# A nanobody against a DUF3253 protein, residue by residue

The starting design is a 117-residue nanobody that lies against its target, a DUF3253 domain-containing protein from Novosphingobium, mainly through CDR2 and the framework. Every structure here is computed, and every binding outcome is inferred from those models without any measurement.

Target sequence: MKVDQRGARSEIVVDAELVNWMLVRDIDPFDHAKVRVRLAGQILKDRLGRFADRSWIITSPVRSRRHLIAAGAVVRTHGSTYRLLRRSDREDLELD

Starting nanobody: QVQLQESGGGLVQAGGSLRLSCKASGITSSIKLATWYRQAPGKERELVALIFSDGVAATVDSVKGRFTISRDNVQNTVYLEMNNLKPEDTAVYYCNARFQGFPDSYWGQGTQVTVSS

Structure prediction before any mutation:
């Protein structure tokens, strides 16, 4: 969504929620310094109807600044916007 | 010296199936995280699927319901089962793995998958 046709600032649209989420690297096999960050997690309340609740998904690359990605945040990816719930408690996380 | 070797690629007609393997050698540690990527000529690389040590796995939307990632801890091997293949799945597929106790990840050489229409 661009500039709202109503001329007023629009509310951020949340497309789904993610629980047990984590950050994962998306690495270029030919240039290992070229890295993007994605979210992985269990999707809930998918407005687009593409996934059943609690399915494990990998999002498109994250657009939000890394330091703003935390439980409770609304995070934009290239494809969708997610509300992040509880972060994964895995000991083997890809990224902190 | 750690090596990952992909196999199982080939030429297949649209609607067909292939099973890719990524076998680790030269290391006794188990795979902590494995990821499949693909890249077609002239296109950006694409992360396809990942799997953790406990079997938690996920795929990207473009292959949902068609691709399944799995692992065999005894064989230290990761698989990508690809069903209902489409011409847009044509790419070189690469596996990446990180091992328990090692900070670096390792790459295979890639295996070509070609899906004819």
């Amino acid at each position: 969504m661009k500039v709202d046709q109503r001329g007023a600032r629009s509310e951020i649209v949340v497309d789904a929620e993610l629980v047990n989420w984590m950050l994962v690297r998306d690495i270029d096999p030919f240039d290992h310094a070229k890295v993007r960050v994605r979210l992985a997690g269990q999707i809930l309340k998918d407005r687009l109807g593409r996934f059943a609740d609690r399915s494990w998904i990998i999002t498109s690359p994250v657009r939000s600044r890394r330091h703003l990605i935390a439980a409770g945040a609304v995070v934009r990816t290239h494809g969708s916007t997610y509300r992040l719930l509880r972060r994964s408690d895995r000991e083997d996380l890809e990224l902190d | 010296q750690v090596q990952l070797q992909e196999s199982g690629g080939g030429l297949v007609q649209a609607g067909g199936s292939l099973r890719l393997s990524c076998k680790a050698s030269g290391i006794t540690s188990s795979i902590k995280l494995a990821t499949w990527y693909r890249q077609a000529p002239g296109k950006e690389r694409e992360l396809v699927a990942l799997i953790f040590s406990d079997g938690v796995a996920a795929t990207v939307d473009s292959v949902k319901g068609r691709f399944t990632i799995s692992r065999d801890n005894v064989q230290n091997t990761v698989y990508l089962e690809m069903n209902n293949l489409k011409p847009e799945d044509t790419a070189v597929y690469y596996c990446n793995a990180r091992f328990q106790g090692f900070p670096d990840s390792y790459w295979g050489q890639g295996t070509q998958v070609t899906v004819s229409s």

Numbering runs sequentially along each chain, with no antibody scheme applied. Binder Y37, R45 and W107 gather around target D26 to P29, while CDR2 crosses target W56 to I58 and reaches R90. CDR1 sits near the target's C-terminal stretch. Each candidate makes one edit to the template, the best design so far.

## CDR1 and the target's C-terminal stretch

Here L33Y is predicted to keep binding about steady. The leucine rests against target E94, whereas the tyrosine lies on L93 and L95 and hydrogen-bonds to the E94 backbone. Other contacts appear, including a salt bridge from binder K32 to target E91, but they bring no clear advantage, and the template keeps leucine.

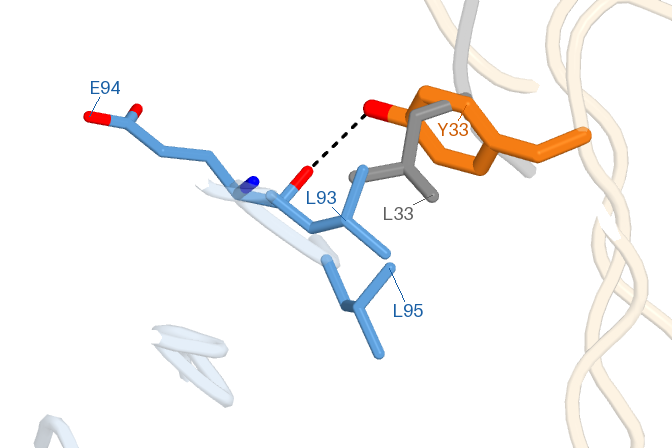
L33Y beside target L93, E94 and L95, with the old side chain gray, the new one orange and target residues blue. These views use one predicted model apiece and draw its polar contacts as dashes; the text counts only contacts that most of the models share.

## CDR2 along the W56 to I58 strand

For A58S, predicted binding points sharply downward. The alanine nestles against target W56, I57 and I58; with serine, the complex cannot be placed reliably. A hydroxyl may be costly in such a snug, greasy spot, though there are no trustworthy new contacts to check this against.

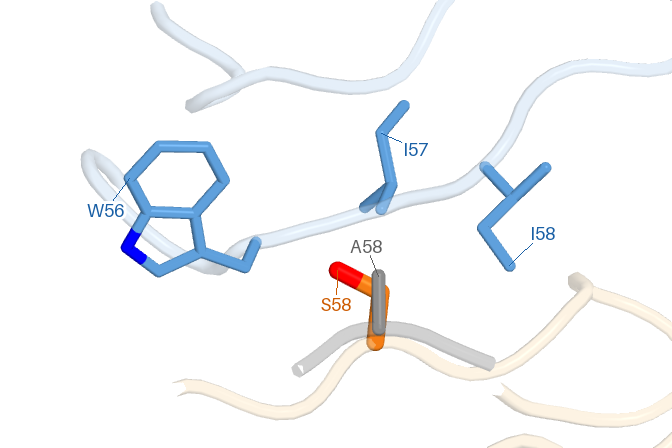
A58S with target W56, I57 and I58.

It seems from the model that the A57V variant binds less strongly than the template. Alanine and valine both only graze target W56, so the contacts do not explain the loss.

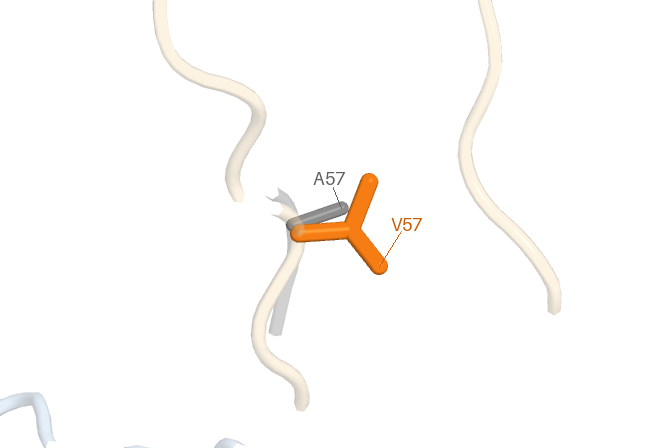
A57V, with no target residue near enough to draw.

Computationally, the binder carrying T59H compares favorably with the template. The threonine just brushes target I57 and I58, while the histidine makes a backbone-to-backbone hydrogen bond with I58. Since that bond uses no side-chain atoms, I infer that histidine helps seat the main chain against the target strand. T59H joins the template.

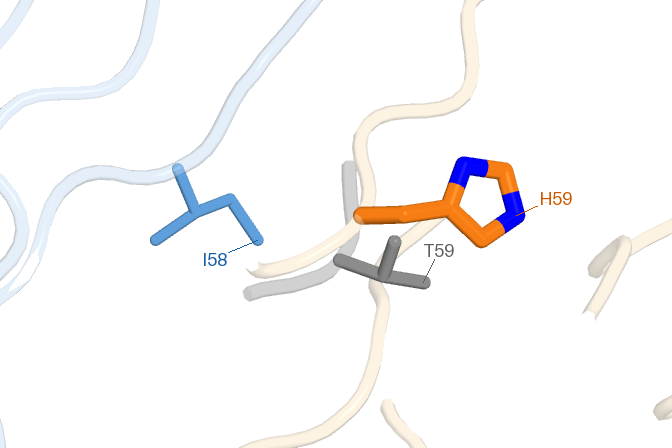
T59H beside target I58.

The model suggests that A57K leaves affinity lower than before. Lysine makes no more of target W56 than alanine does, and binder R45 loses a backbone hydrogen bond to target R36. With both valine and lysine faring worse, this position may simply suit a small residue.

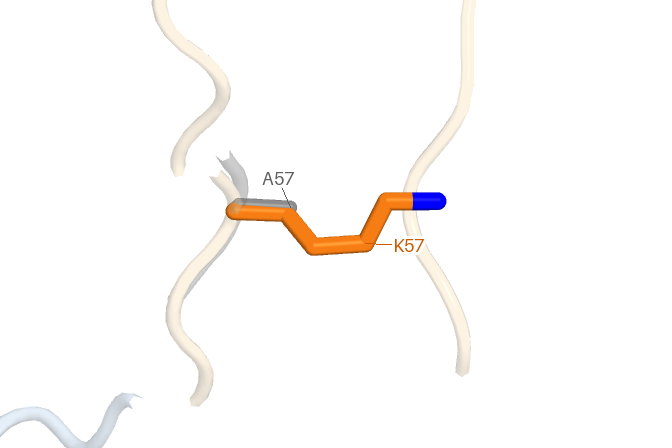
A57K, with no target residue within drawing range.

## Position 35 and target L95

Here T35W raises predicted binding. Threonine scarcely reaches target L95, but the broad indole settles against it, plausibly burying more of that nonpolar side chain. The gain comes even though binder W107 loses touch with target D96, and T35W is carried forward.

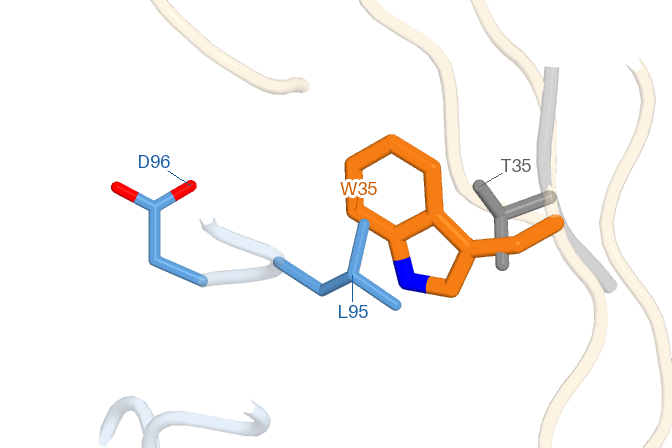
T35W with target L95 and D96.

With W35Y, the computed direction is steeply downward. Tyrosine gives up the contact with target L95 for a hydrogen bond to E94, and the pose shifts. Binder L47 and L50 come away from target L95 and L93, and new contacts elsewhere, such as binder L50 with target V24, do not compensate. Covering L95 apparently takes more than just any aromatic ring, so tryptophan stays.

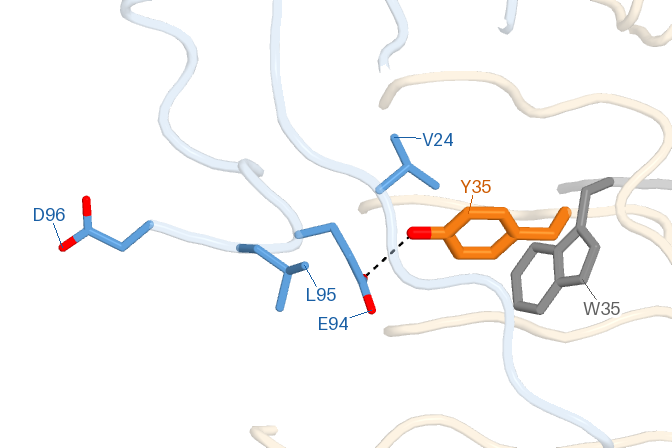
W35Y among target V24, E94, L95 and D96.

## CDR2 and CDR3 around the target's C-terminal residues

The V56I variant seems, in prediction, to bind about as strongly as the template. Valine touches target W56 and R90, and isoleucine keeps only W56. The extra carbon offers no evident benefit, so valine remains.

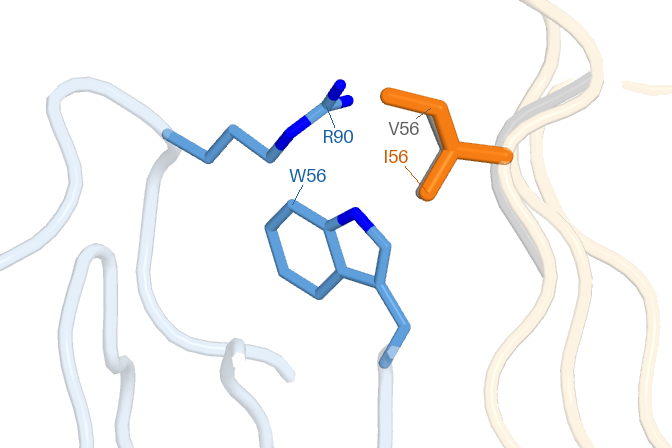
V56I near target W56 and R90.

Computationally, S105G performs comparably to the template. The CDR3 serine hydrogen-bonds to target D96, which glycine hardly reaches. A bond to the last residue of a chain may be worth little, since water competes for it and termini are often mobile. The edit is not kept.

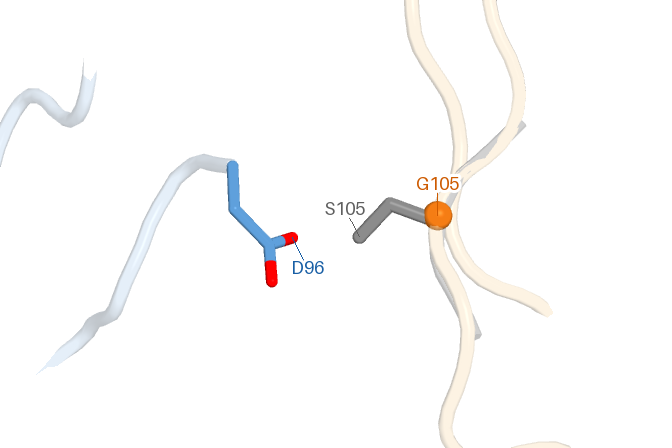
S105G beside target D96.

## The leucine patch and the acidic tail

The model puts affinity far lower after L33I. Both isomers touch target L93, but binder R98 loses its salt bridge to target D96. The local contacts hardly explain so large a drop; isoleucine branches right next to the backbone, which may disturb how CDR1 sits.

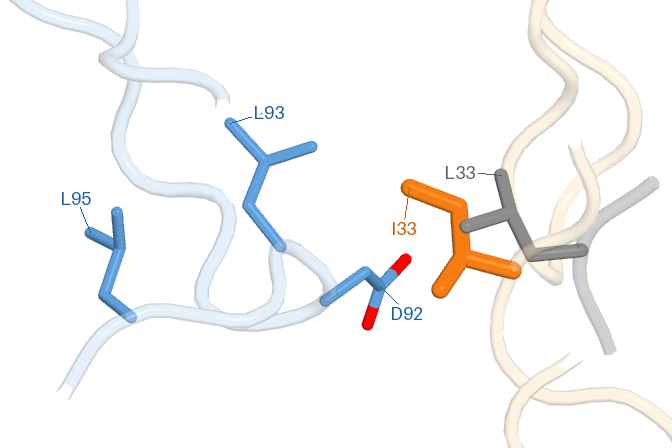
L33I with target D92, L93 and L95.

Here R98D leaves predicted binding about unchanged. Arginine hydrogen-bonds to the backbone of target E94 and pairs with D96, while aspartate has no lasting contact. That even a charge reversal is tolerated suggests the salt bridge contributes little, and is unlikely to account for the L33I result. The template retains arginine.

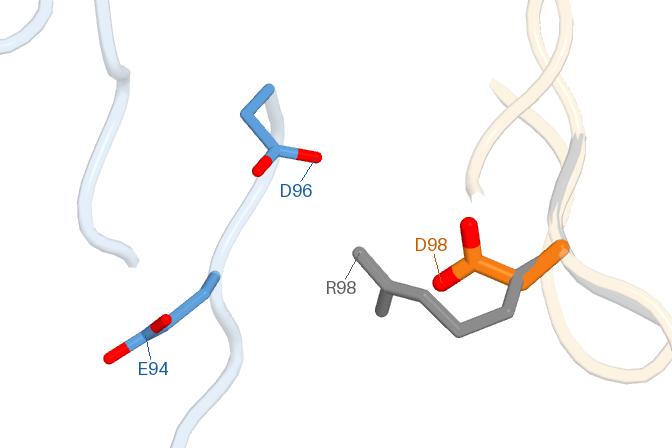
R98D near target E94 and D96.

For L33V, the computed trend is downward. Valine still meets target L93, as leucine does, and binder R45 gains a hydrogen bond to the D96 backbone, to no net benefit. Valine shares isoleucine's beta branch, which strengthens the suspicion that side-chain shape matters here.

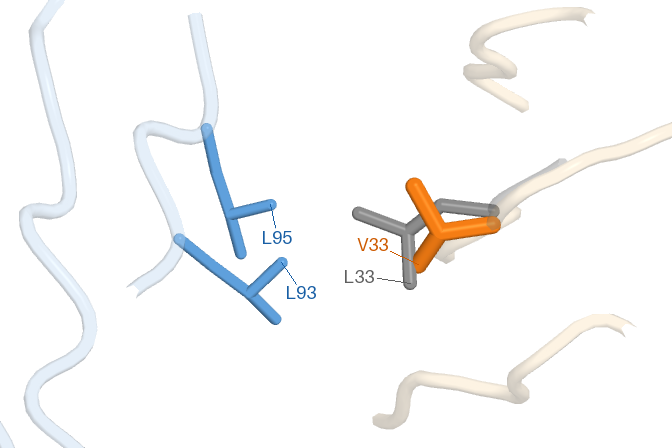
L33V beside target L93 and L95.

The F52I variant appears in the model to bind more strongly than the template. Phenylalanine spans target M22, R90 and L93, whereas isoleucine keeps only L93. Binder V56 lets go of target R90, but binder L33 now reaches target L95 and binder L50 reaches V24. Removing the ring may let these neighbors settle closer. F52I enters the template.

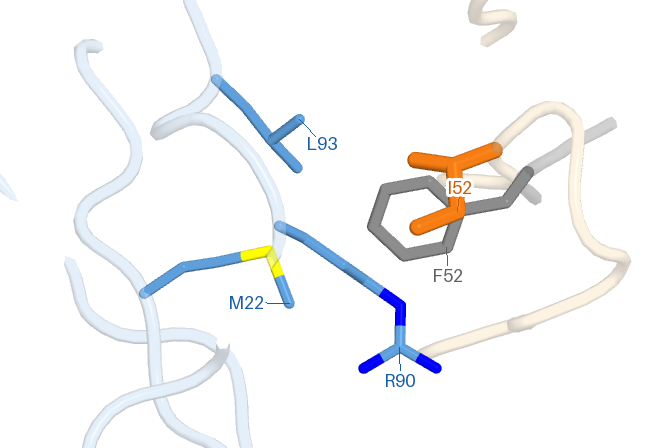
F52I with target M22, R90 and L93.

## Position 58 against the target strand

Computationally, A58P compares unfavorably with the template. Proline keeps alanine's contacts with target W56, I57 and I58, but the surroundings rearrange. Binder H59 gains a backbone bond to target W56 and touches F51, while binder D61 and K64 lose F51, and binder L50 trades target V24 for L95. Taken with serine, this suggests a site with little tolerance for added polarity or altered geometry.

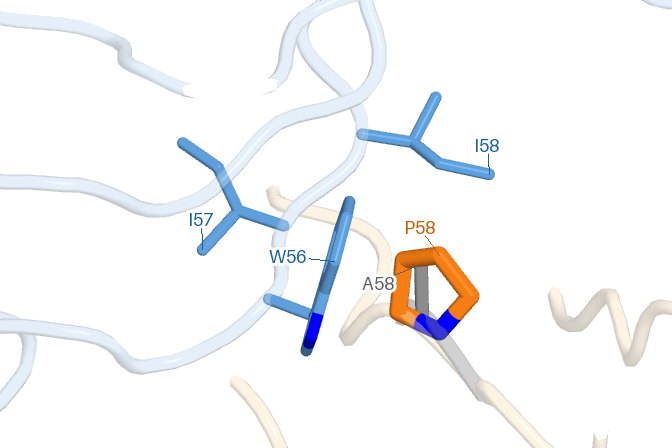
A58P against target W56, I57 and I58.

## The CDRs facing R90 to D96

The model suggests that R98N leaves affinity about where it was. Asparagine only skims target E94, giving up arginine's hydrogen bond and salt bridge, and binder S105 also releases target D96. As with aspartate, these polar links look dispensable, though nothing is gained and arginine stays.

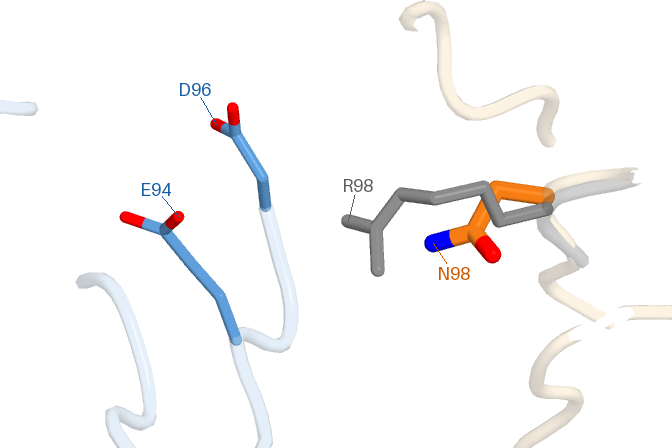
R98N near target E94 and D96.

Here I52R holds predicted binding roughly level. Arginine leaves target L93 and lies against R90 despite their like charges; binder V56 regains R90, and binder L33 loses target L95. Since arginine does about as well as isoleucine, the earlier gain may owe more to losing the rigid ring than to any special fit. Isoleucine remains.

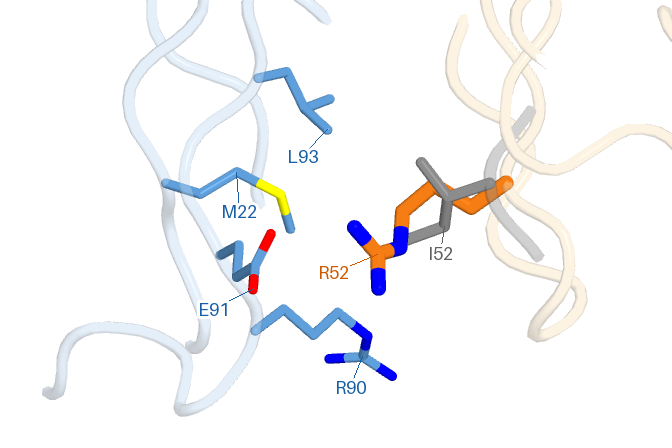
I52R among target M22, R90, E91 and L93.

With L33N, predicted binding moves downward. Leucine lies on target L93 and L95, while the similarly shaped but polar asparagine only grazes L93. Binder Y37 picks up L95 without making good the loss. Position 33 therefore seems to need nonpolar bulk as well as a suitable shape.

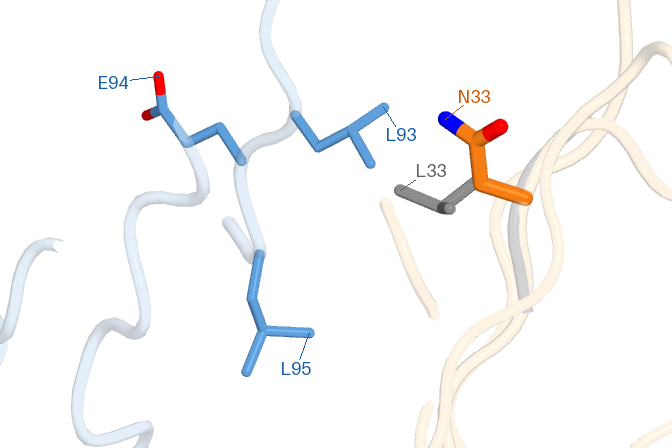
L33N with target L93, E94 and L95.

## What this target wants

The best design carries T35W, F52I and T59H. It is predicted to bind far better than the start, with a confidently modelled interface.

Final nanobody: QVQLQESGGGLVQAGGSLRLSCKASGITSSIKLAWWYRQAPGKERELVALIISDGVAAHVDSVKGRFTISRDNVQNTVYLEMNNLKPEDTAVYYCNARFQGFPDSYWGQGTQVTVSS

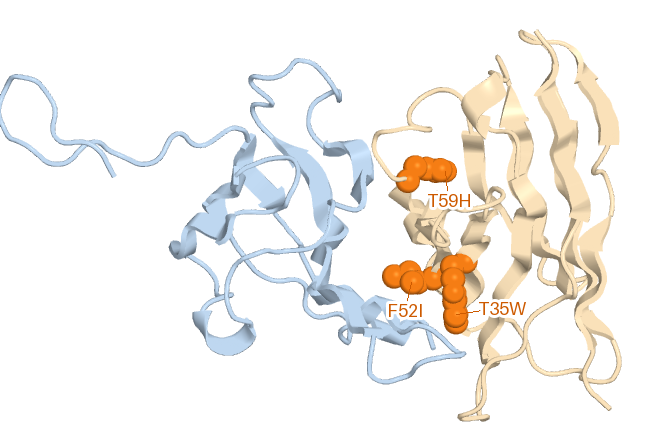
The final complex, with the target pale blue, the binder pale orange and the side chains that differ from the start as orange spheres.

The predictions favor nonpolar cover for target L93 and L95, supplied by binder L33, W35, L47, L50 and I52. Tryptophan is the preferred residue of those tried at 35. Position 33 suits leucine, and accepted tyrosine in the starting design, while at 52 isoleucine and arginine both look preferable to phenylalanine.

Along target W56 to I58, the predictions favor alanine at binder 57 and 58, valine or isoleucine at 56, and histidine at 59 with its backbone bond. At the edges, binder Y37 bonds to target D26, binder E44 pairs with target K34 and R36, and binder D54 with target R90, though no edit tests these. The polar contacts of binder R98 and S105 appear optional.

The predictions argue against beta-branched residues or asparagine at 33, tyrosine at 35, valine or lysine at 57, and serine or proline at 58.